# Side-chain replacements in a minibinder against a Chitinophaga ECF sigma factor

The starting design is a 68-residue, three-helix minibinder that sits against a largely helical surface of a Chitinophaga RNA polymerase sigma-70 factor (ECF subfamily).

Target sequence: MEDQLWSAIRNNDQAAFTAVYKACYQLLFADGFRRCADKDLVKDCIHELFLEIWHSRQQLPPVEHVAAYLKTRLKRKIWKEAEKLQRHPTVADPETRVKEMEYPYEELLIRLQSKQEIAEKVRRAMQQLTQRQVEIIRMKFFENRSYEEISRLTTTTTRTVYNQVYDSLKILRKYLKLLFII

Starting design: SAFDFFLGIFLFALIFLDEVEEGGLSEEEKRRKRAMLRSATDEFARYNPGARGANRTLRRVLRRVERA

The two are predicted to dock like this:
Amino acid sequence: MEDQLWSAIRNNDQAAFTAVYKACYQLLFADGFRRCADKDLVKDCIHELFLEIWHSRQQLPPVEHVAAYLKTRLKRKIWKEAEKLQRHPTVADPETRVKEMEYPYEELLIRLQSKQEIAEKVRRAMQQLTQRQVEIIRMKFFENRSYEEISRLTTTTTRTVYNQVYDSLKILRKYLKLLFII
Amino acid sequence: SAFDFFLGIFLFALIFLDEVEEGGLSEEEKRRKRAMLRSATDEFARYNPGARGANRTLRRVLRRVERA
Repeated sequence: MEDQLWSAIRNNDQAAFTAVYKACYQLLFADGFRRCADKDLVKDCIHELFLEIWHSRQQLPPVEHVAAYLKTRLKRKIWKEAEKLQRHPTVADPETRVKEMEYPYEELLIRLQSKQEIAEKVRRAMQQLTQRQVEIIRMKFFENRSYEEISRLTTTTTRTVYNQVYDSLKILRKYLKLLFII
Repeated sequence: SAFDFFLGIFLFALIFLDEVEEGGLSEEEKRRKRAMLRSATDEFARYNPGARGANRTLRRVLRRVERA
């Protein structure tokens, strides 16, 4: 079952991602808490692991045993964070492990949905721009290039680049303000 | 995509600055939106350490957000 779900995650299936999370959370928390008796650290590492999996899902390897793969990655993540903090207790109360295994799945869903919602709104807003305008926005803000450099790359004047940036941002702000209000 | 995520954070920050200038946000809403923008900026940097221009742009606009 996890193997079929793992393949579906690689093909952008968010329901499969959630199913794997639900199926593995308790086992991962128990394993992580045994390594570091810090409930908040273990929870954060599990959630960071799953966010990384979703972010890079198209590059995930096929795995024979999903839970073992996740435990290995969680172990490294906890070790890295524990090293930064220099110490953690290594012993956990078995009853505490059970209670923490039921803790909060909903935080992951909220973070994941927020990212998808923002990305969808941005994609819709970008559809209002020409391809040229998108390229200029990318160069200016994502690549942090100056107006002068952009004008050379596009064989135009700096005034033209400035006006295109201004017009593009005006369109994006207007469109996104409507989407964020609703 | 990294570009789409970057733009979402960047544009949300610009809209926040416009809303503050217009006087349309409560202090609670400002605090919440600043916290969300800081968290998102940190997350982008974690997943995209090699996108140096984008990270520099986001840090610059975040400084404006936090001063607003």

Binder helix 1 lays Phe3, Phe6, Leu7, Phe10, Leu11, Phe12 and Ile15 along a hydrophobic stretch that includes target Val122, Met126, Phe141, Phe142, Leu172, Leu176 and Phe180. Further along this helix, Asp18 forms salt bridges with target Arg173 and Lys177. On helix 2, Glu43 pairs with target Arg111 and Lys115, and Tyr47 rests against target His55. On helix 3, Ala54 and Thr57 hydrogen-bond to the backbone of target Phe142 and Phe141, respectively.

All structures and binding outcomes here are computational predictions, not measurements. Each variant is made from, and compared with, the best design so far, called the reference.

## 1. G53K/R60N

It seems that G53K/R60N, when placed in the starting design, is unfavorable to predicted binding. On helix 3, Lys53 gains packing against target Asn144, while position 60 gives up a marginal contact with that residue. The binder shifts, losing both helix 3 hydrogen bonds to the target backbone and the salt bridge from Asp18 to target Lys177. Glycine may allow a closer approach than lysine, although neither replacement is tested alone.

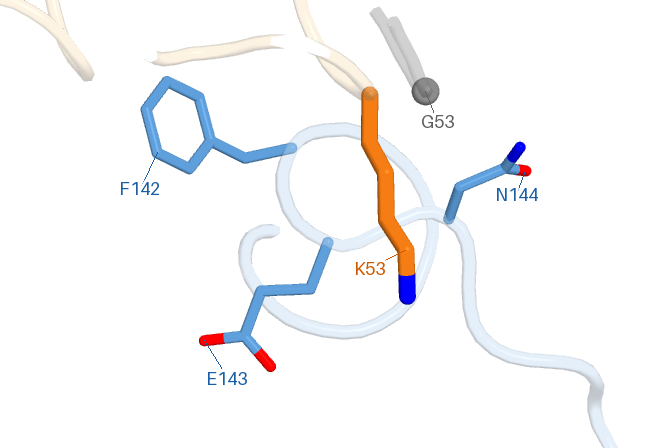
G53K beside target Phe142, Glu143 and Asn144, with the old side chain gray, the new one orange and target residues blue. The close-ups each come from a single predicted structure, whose polar contacts are dashed; the discussion ignores those that don't recur across predictions.

## 2. L14R/D18F

The predicted effect of L14R/D18F on binding is strongly negative. On helix 1 of the reference, Leu14 grazes target Arg173, and Asp18 pairs with target Arg173 and Lys177. The variant cannot be placed reliably on the target. Removing a negative charge and adding a positive one beside this basic patch plausibly turns attraction into repulsion.

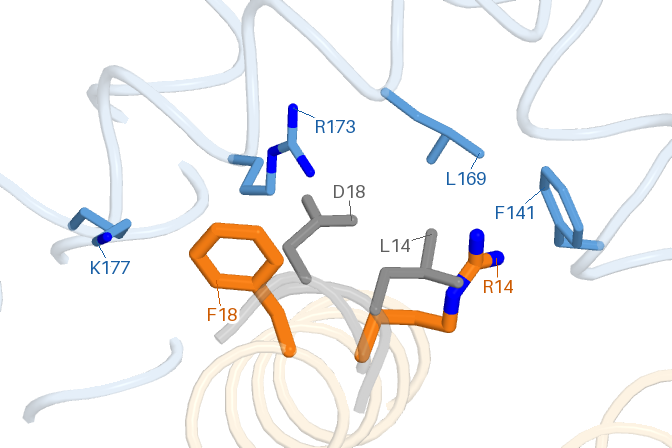
L14R/D18F with target Phe141, Leu169, Arg173 and Lys177.

## 3. D18V/F44V

In this model, D18V/F44V appears to leave the binder far worse at binding the target. Valine cannot form the salt bridges of Asp18, and on helix 2 it replaces a ring that lightly contacts target Phe142. No dependable binding geometry emerges. The lost charge is a likely cause, but removing Phe44 could also disturb the binder's own packing.

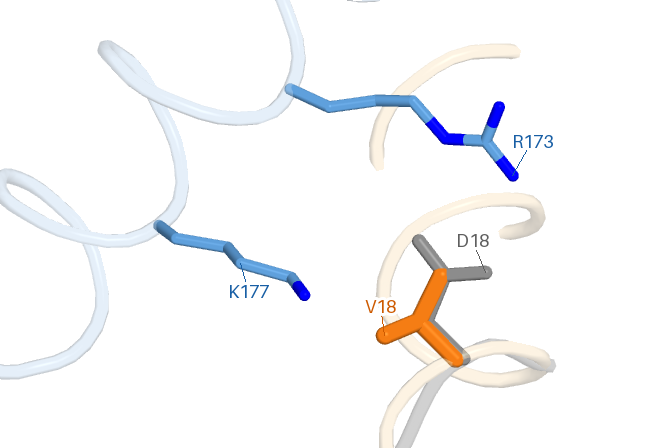
D18V, overlaid on the earlier design's pose, with target Arg173 and Lys177.

## 4. F12R/R60E

If F12R/R60E is made, binding to the target is predicted to be better. Position 12 on helix 1 trades packing against target Phe180 for packing against target Ile118, a contact that the long aliphatic stem of arginine can provide. Glu60 has no persistent target partner, whereas Arg60 brushes target Asn144. These contacts do not clearly explain the gain. Both replacements are carried into the new reference.

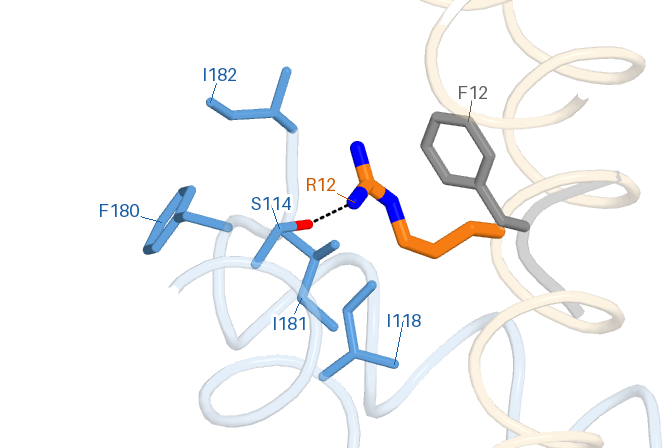
F12R with target Ser114, Ile118, Phe180, Ile181 and Ile182.

## 5. D18E/E43G

Placed in the reference, D18E/E43G seems unfavorable to modelled binding. Glu18 pairs with both target Arg173 and Lys177, whereas Asp18 in this reference reaches only Arg173. Gly43, however, forfeits the salt bridge to target Lys115 and may loosen helix 2, since glycine is a poor helix former. E43G is therefore the likelier cause, though it is not isolated.

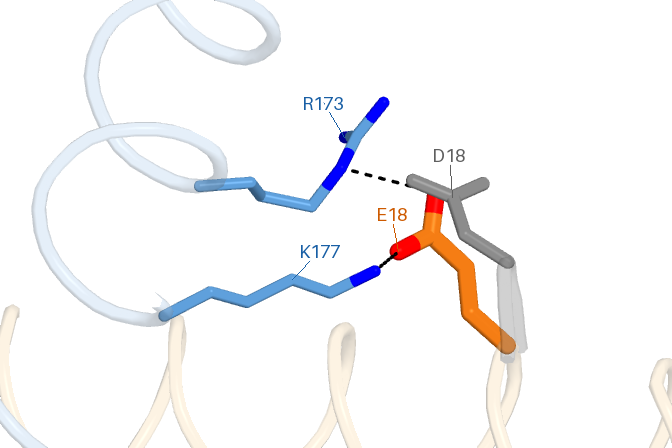
D18E with target Arg173 and Lys177.

## 6. F6I

The effect of F6I on computed binding is strongly negative. Phe6 on helix 1 lies against target Phe141 and Phe142, and with isoleucine there the model finds no convincing complex. Hydrophobicity alone thus appears insufficient. A shorter, β-branched side chain probably cannot reproduce the fit of a flat ring against two aromatic residues.

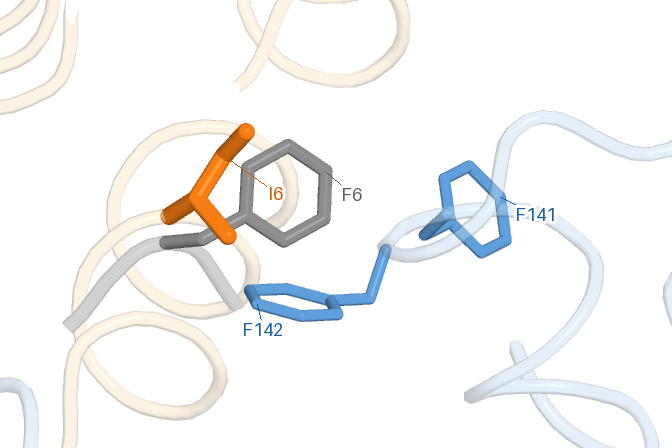
F6I with target Phe141 and Phe142.

## 7. F5G/R46K

In this model, F5G/R46K appears to leave the binder no better or worse at binding the target. Neither position 5 on helix 1 nor position 46 on helix 2 engages the target consistently, before or after replacement. The binder shifts, bringing Ala2 against target Phe142 and Ile15 against target Phe180 without net benefit. The reference is retained.

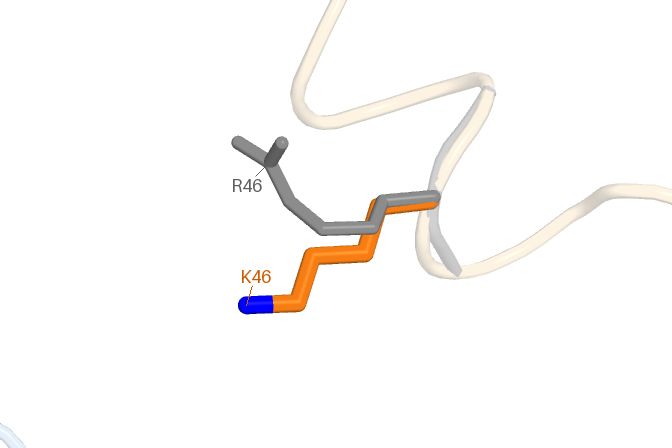
R46K, with the old binder overlaid on the new pose and no target residue near enough to draw.

## 8. T57L

If T57L is made, binding to the target is expected to be far poorer. In the reference, Thr57 rests against target Phe141 and hydrogen-bonds to its backbone and to target Asn144. Leucine keeps the packing but has no hydroxyl, and both bonds disappear, as does the backbone bond between binder Ala54 and target Phe142. New packing by binder Phe3 and Asp4 does not compensate. The small, polar threonine probably holds helix 3 in register.

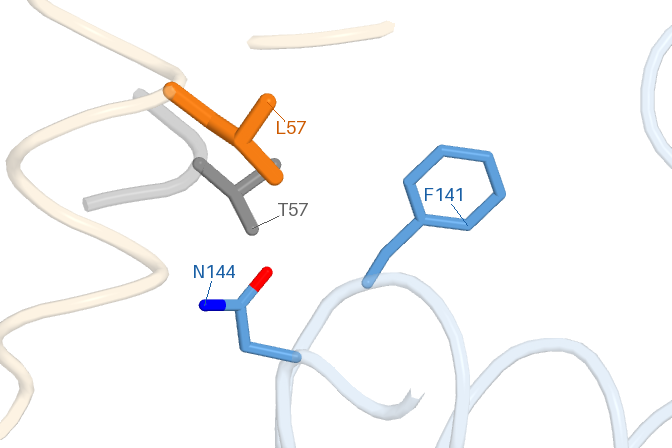
T57L with target Phe141 and Asn144.

## 9. F5L/K33F

It seems that F5L/K33F is inconsequential for predicted binding. Leu5 only skims target Lys115, while Phe33 on helix 2 packs against target Ile182, which the lysine scarcely reaches. Binder Glu19 also gains a salt bridge to target Lys177. These added contacts apparently contribute little, and the pair is not carried forward.

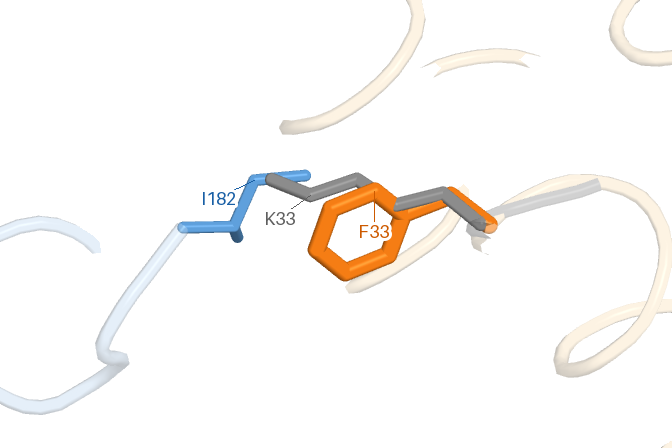
K33F with target Ile182, the old binder overlaid on the new pose.

## 10. K33Y/T57L

The modelled effect of K33Y/T57L on binding is strongly negative. Tyrosine replaces a lysine at the fringe of target Ile182, and leucine again removes the hydroxyl of binder Thr57. The variant's placement is too uncertain to assign contacts. Because T57L alone is very damaging, it probably accounts for the result, and Tyr33 offers no rescue.

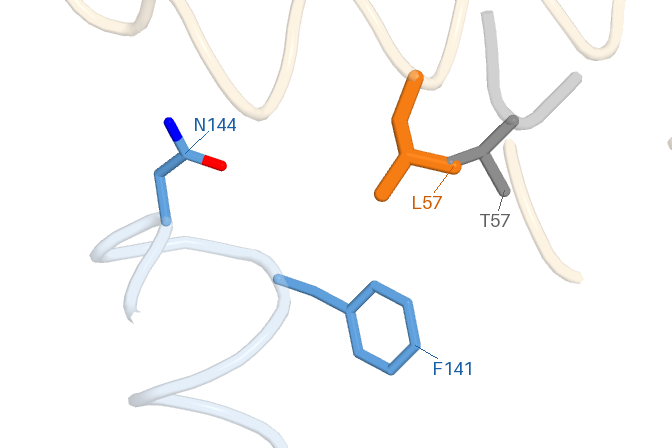
T57L with target Phe141 and Asn144.

## 11. F6R/I9R

In this model, F6R/I9R appears to leave the binder much worse at binding the target. Arg6 keeps contact with target Phe142 but loses Phe141, and Arg9 lacks the glancing contact of Ile9 with target Ile118. The binder moves, separating its Phe3, Glu43 and Ala54 from their respective interactions with target Met126, Lys115 and the Phe142 backbone. Together with F6I, this suggests a need for an aromatic ring at position 6, although Arg9 may add to the loss.

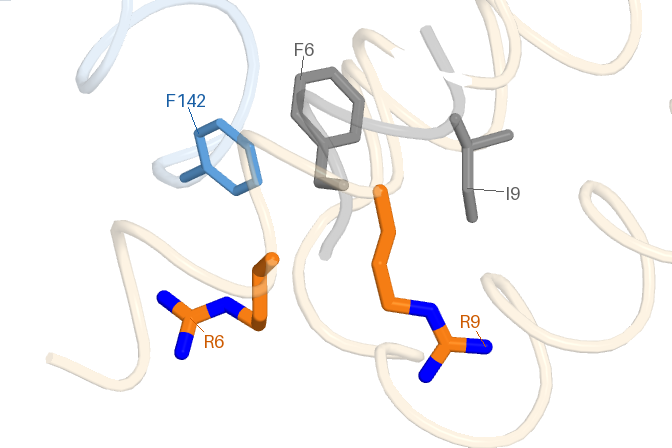
F6R/I9R with target Phe142, the old binder overlaid on the new pose.

## 12. D4E

If D4E is made, predicted binding to the target is better. Asp4, near the start of helix 1, only just reaches target Val122. Glu4 packs against target Val122 and Arg123 and forms a salt bridge with the latter. The charge is unchanged, so the benefit probably comes from the reach of one extra methylene group. This variant becomes the reference.

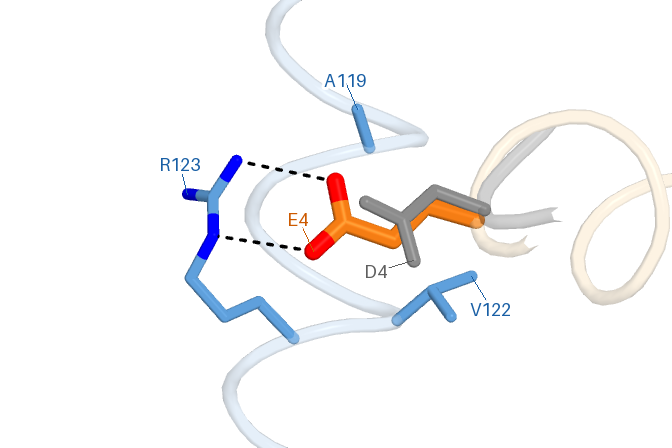
D4E with target Ala119, Val122 and Arg123.

## 13. F5D/Y47E

It seems that F5D/Y47E, when placed in the reference, is favorable to computed binding. Position 5 has no lasting target contact in either form. Glu47 gives up the packing of Tyr47 against target Glu52, and binder Arg46 loses a salt bridge that it makes to target Glu48 in the reference. Contacts therefore do not explain the improvement, although added negative charge might suit the target's many basic residues. Both replacements are carried forward.

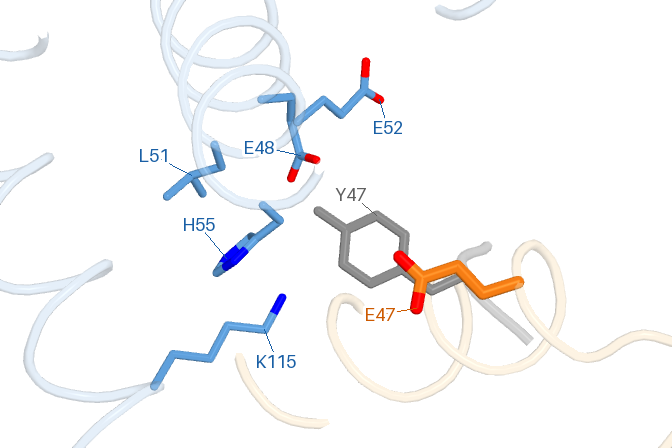
Y47E with target Glu48, Leu51, Glu52, His55 and Lys115.

## 14. I15Y/K33A

The predicted effect of I15Y/K33A on binding is neutral. Tyr15 on helix 1 lies against target Lys177 and Phe180 instead of Leu176, apparently an even exchange. Position 33 holds no stable target contact here as either lysine or alanine. The reference is unchanged.

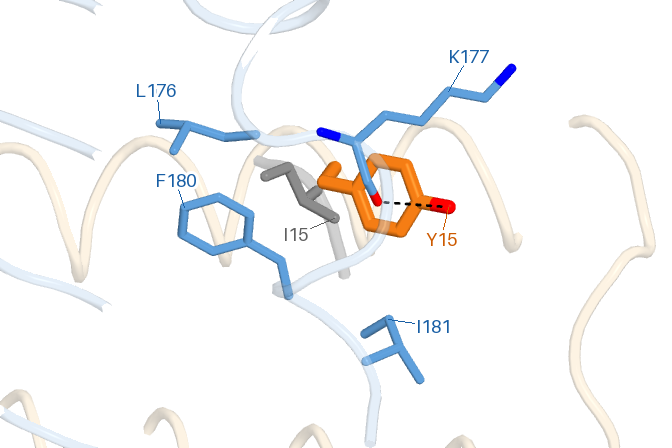
I15Y with target Leu176, Lys177, Phe180 and Ile181.

## 15. R56L

In this model, R56L appears to leave binding about the same. Arg56 on helix 3 rests against target Asn144, whereas leucine hardly meets it. Neither this packing nor the positive charge seems important, in contrast to the hydrogen bonding of neighboring Thr57. The reference keeps arginine.

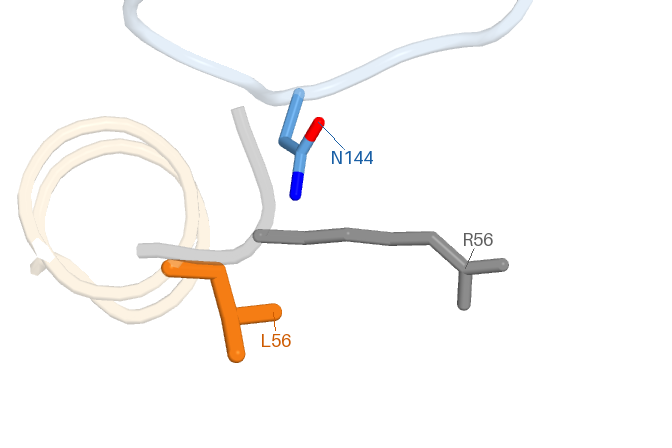
R56L with target Asn144.

## 16. D18W

If D18W is made, binding to the target is expected to be much poorer. Trp18 packs against target Arg173 in place of the salt bridge. Binder Glu21 and Glu22 pair with that arginine instead, but contacts change along helix 1: Phe3 loses target Met126, Glu4 loses its salt bridge to target Arg123, and Leu11 exchanges target Leu172 for Val122. The bulky, uncharged indole probably disturbs the seating of the whole helix.

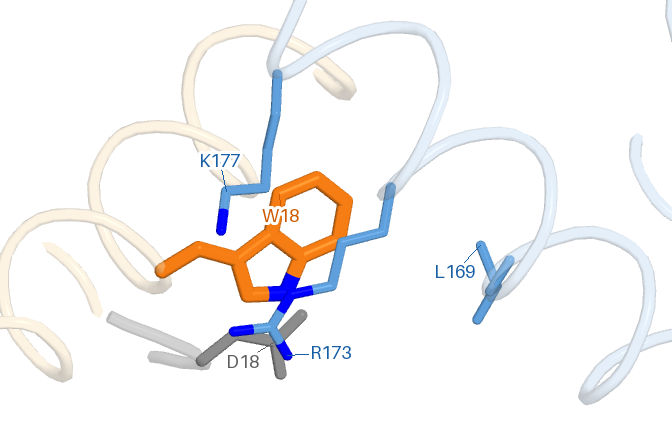
D18W with target Leu169, Arg173 and Lys177.

## The final design and the target's preferences

The best design is variant 13, which carries D4E/F5D/F12R/Y47E/R60E and is predicted to bind far better than the starting design, with a confidently modelled interface.

Final sequence: SAFEDFLGIFLRALIFLDEVEEGGLSEEEKRRKRAMLRSATDEFARENPGARGANRTLREVLRRVERA

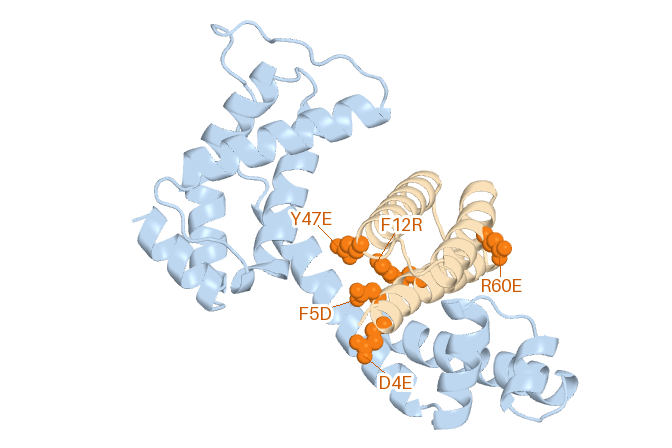
The final complex, with the target pale blue, the binder pale orange and side chains that differ from the start as orange spheres.

The predictions favor a hydrophobic face on binder helix 1, with Phe3, Leu7, Phe10, Leu11 and Ile15 covering target Val122, Met126, Phe141, Phe142, Leu172 and Leu176. At position 6 they favor an aromatic ring against target Phe141 and Phe142. On helix 3 they favor close backbone contact with the same pair, through Ala54 and a small hydroxyl-bearing residue, Thr57.

Around this core, the favored side chains are acidic and long enough to reach the target's basic residues: binder Glu4, Asp18, Glu22 and Glu43 pair with target Arg123, Arg173, Lys177 and Lys115, respectively. Binder positions 5, 33, 46 and 56 appear permissive, and position 15 accepts tyrosine in the pair tested. The replacements at 5, 12, 47 and 60 are favored as pairs, so their individual contributions are unknown.

The predictions argue against isoleucine or arginine at position 6, leucine at 57 and hydrophobic residues at 18. Less certainly, they also disfavor glycine at 43 and a large side chain at 53. New packing is generally a poor trade when it costs the salt bridge from Asp18 or the hydrogen bonds from helix 3 to the target backbone.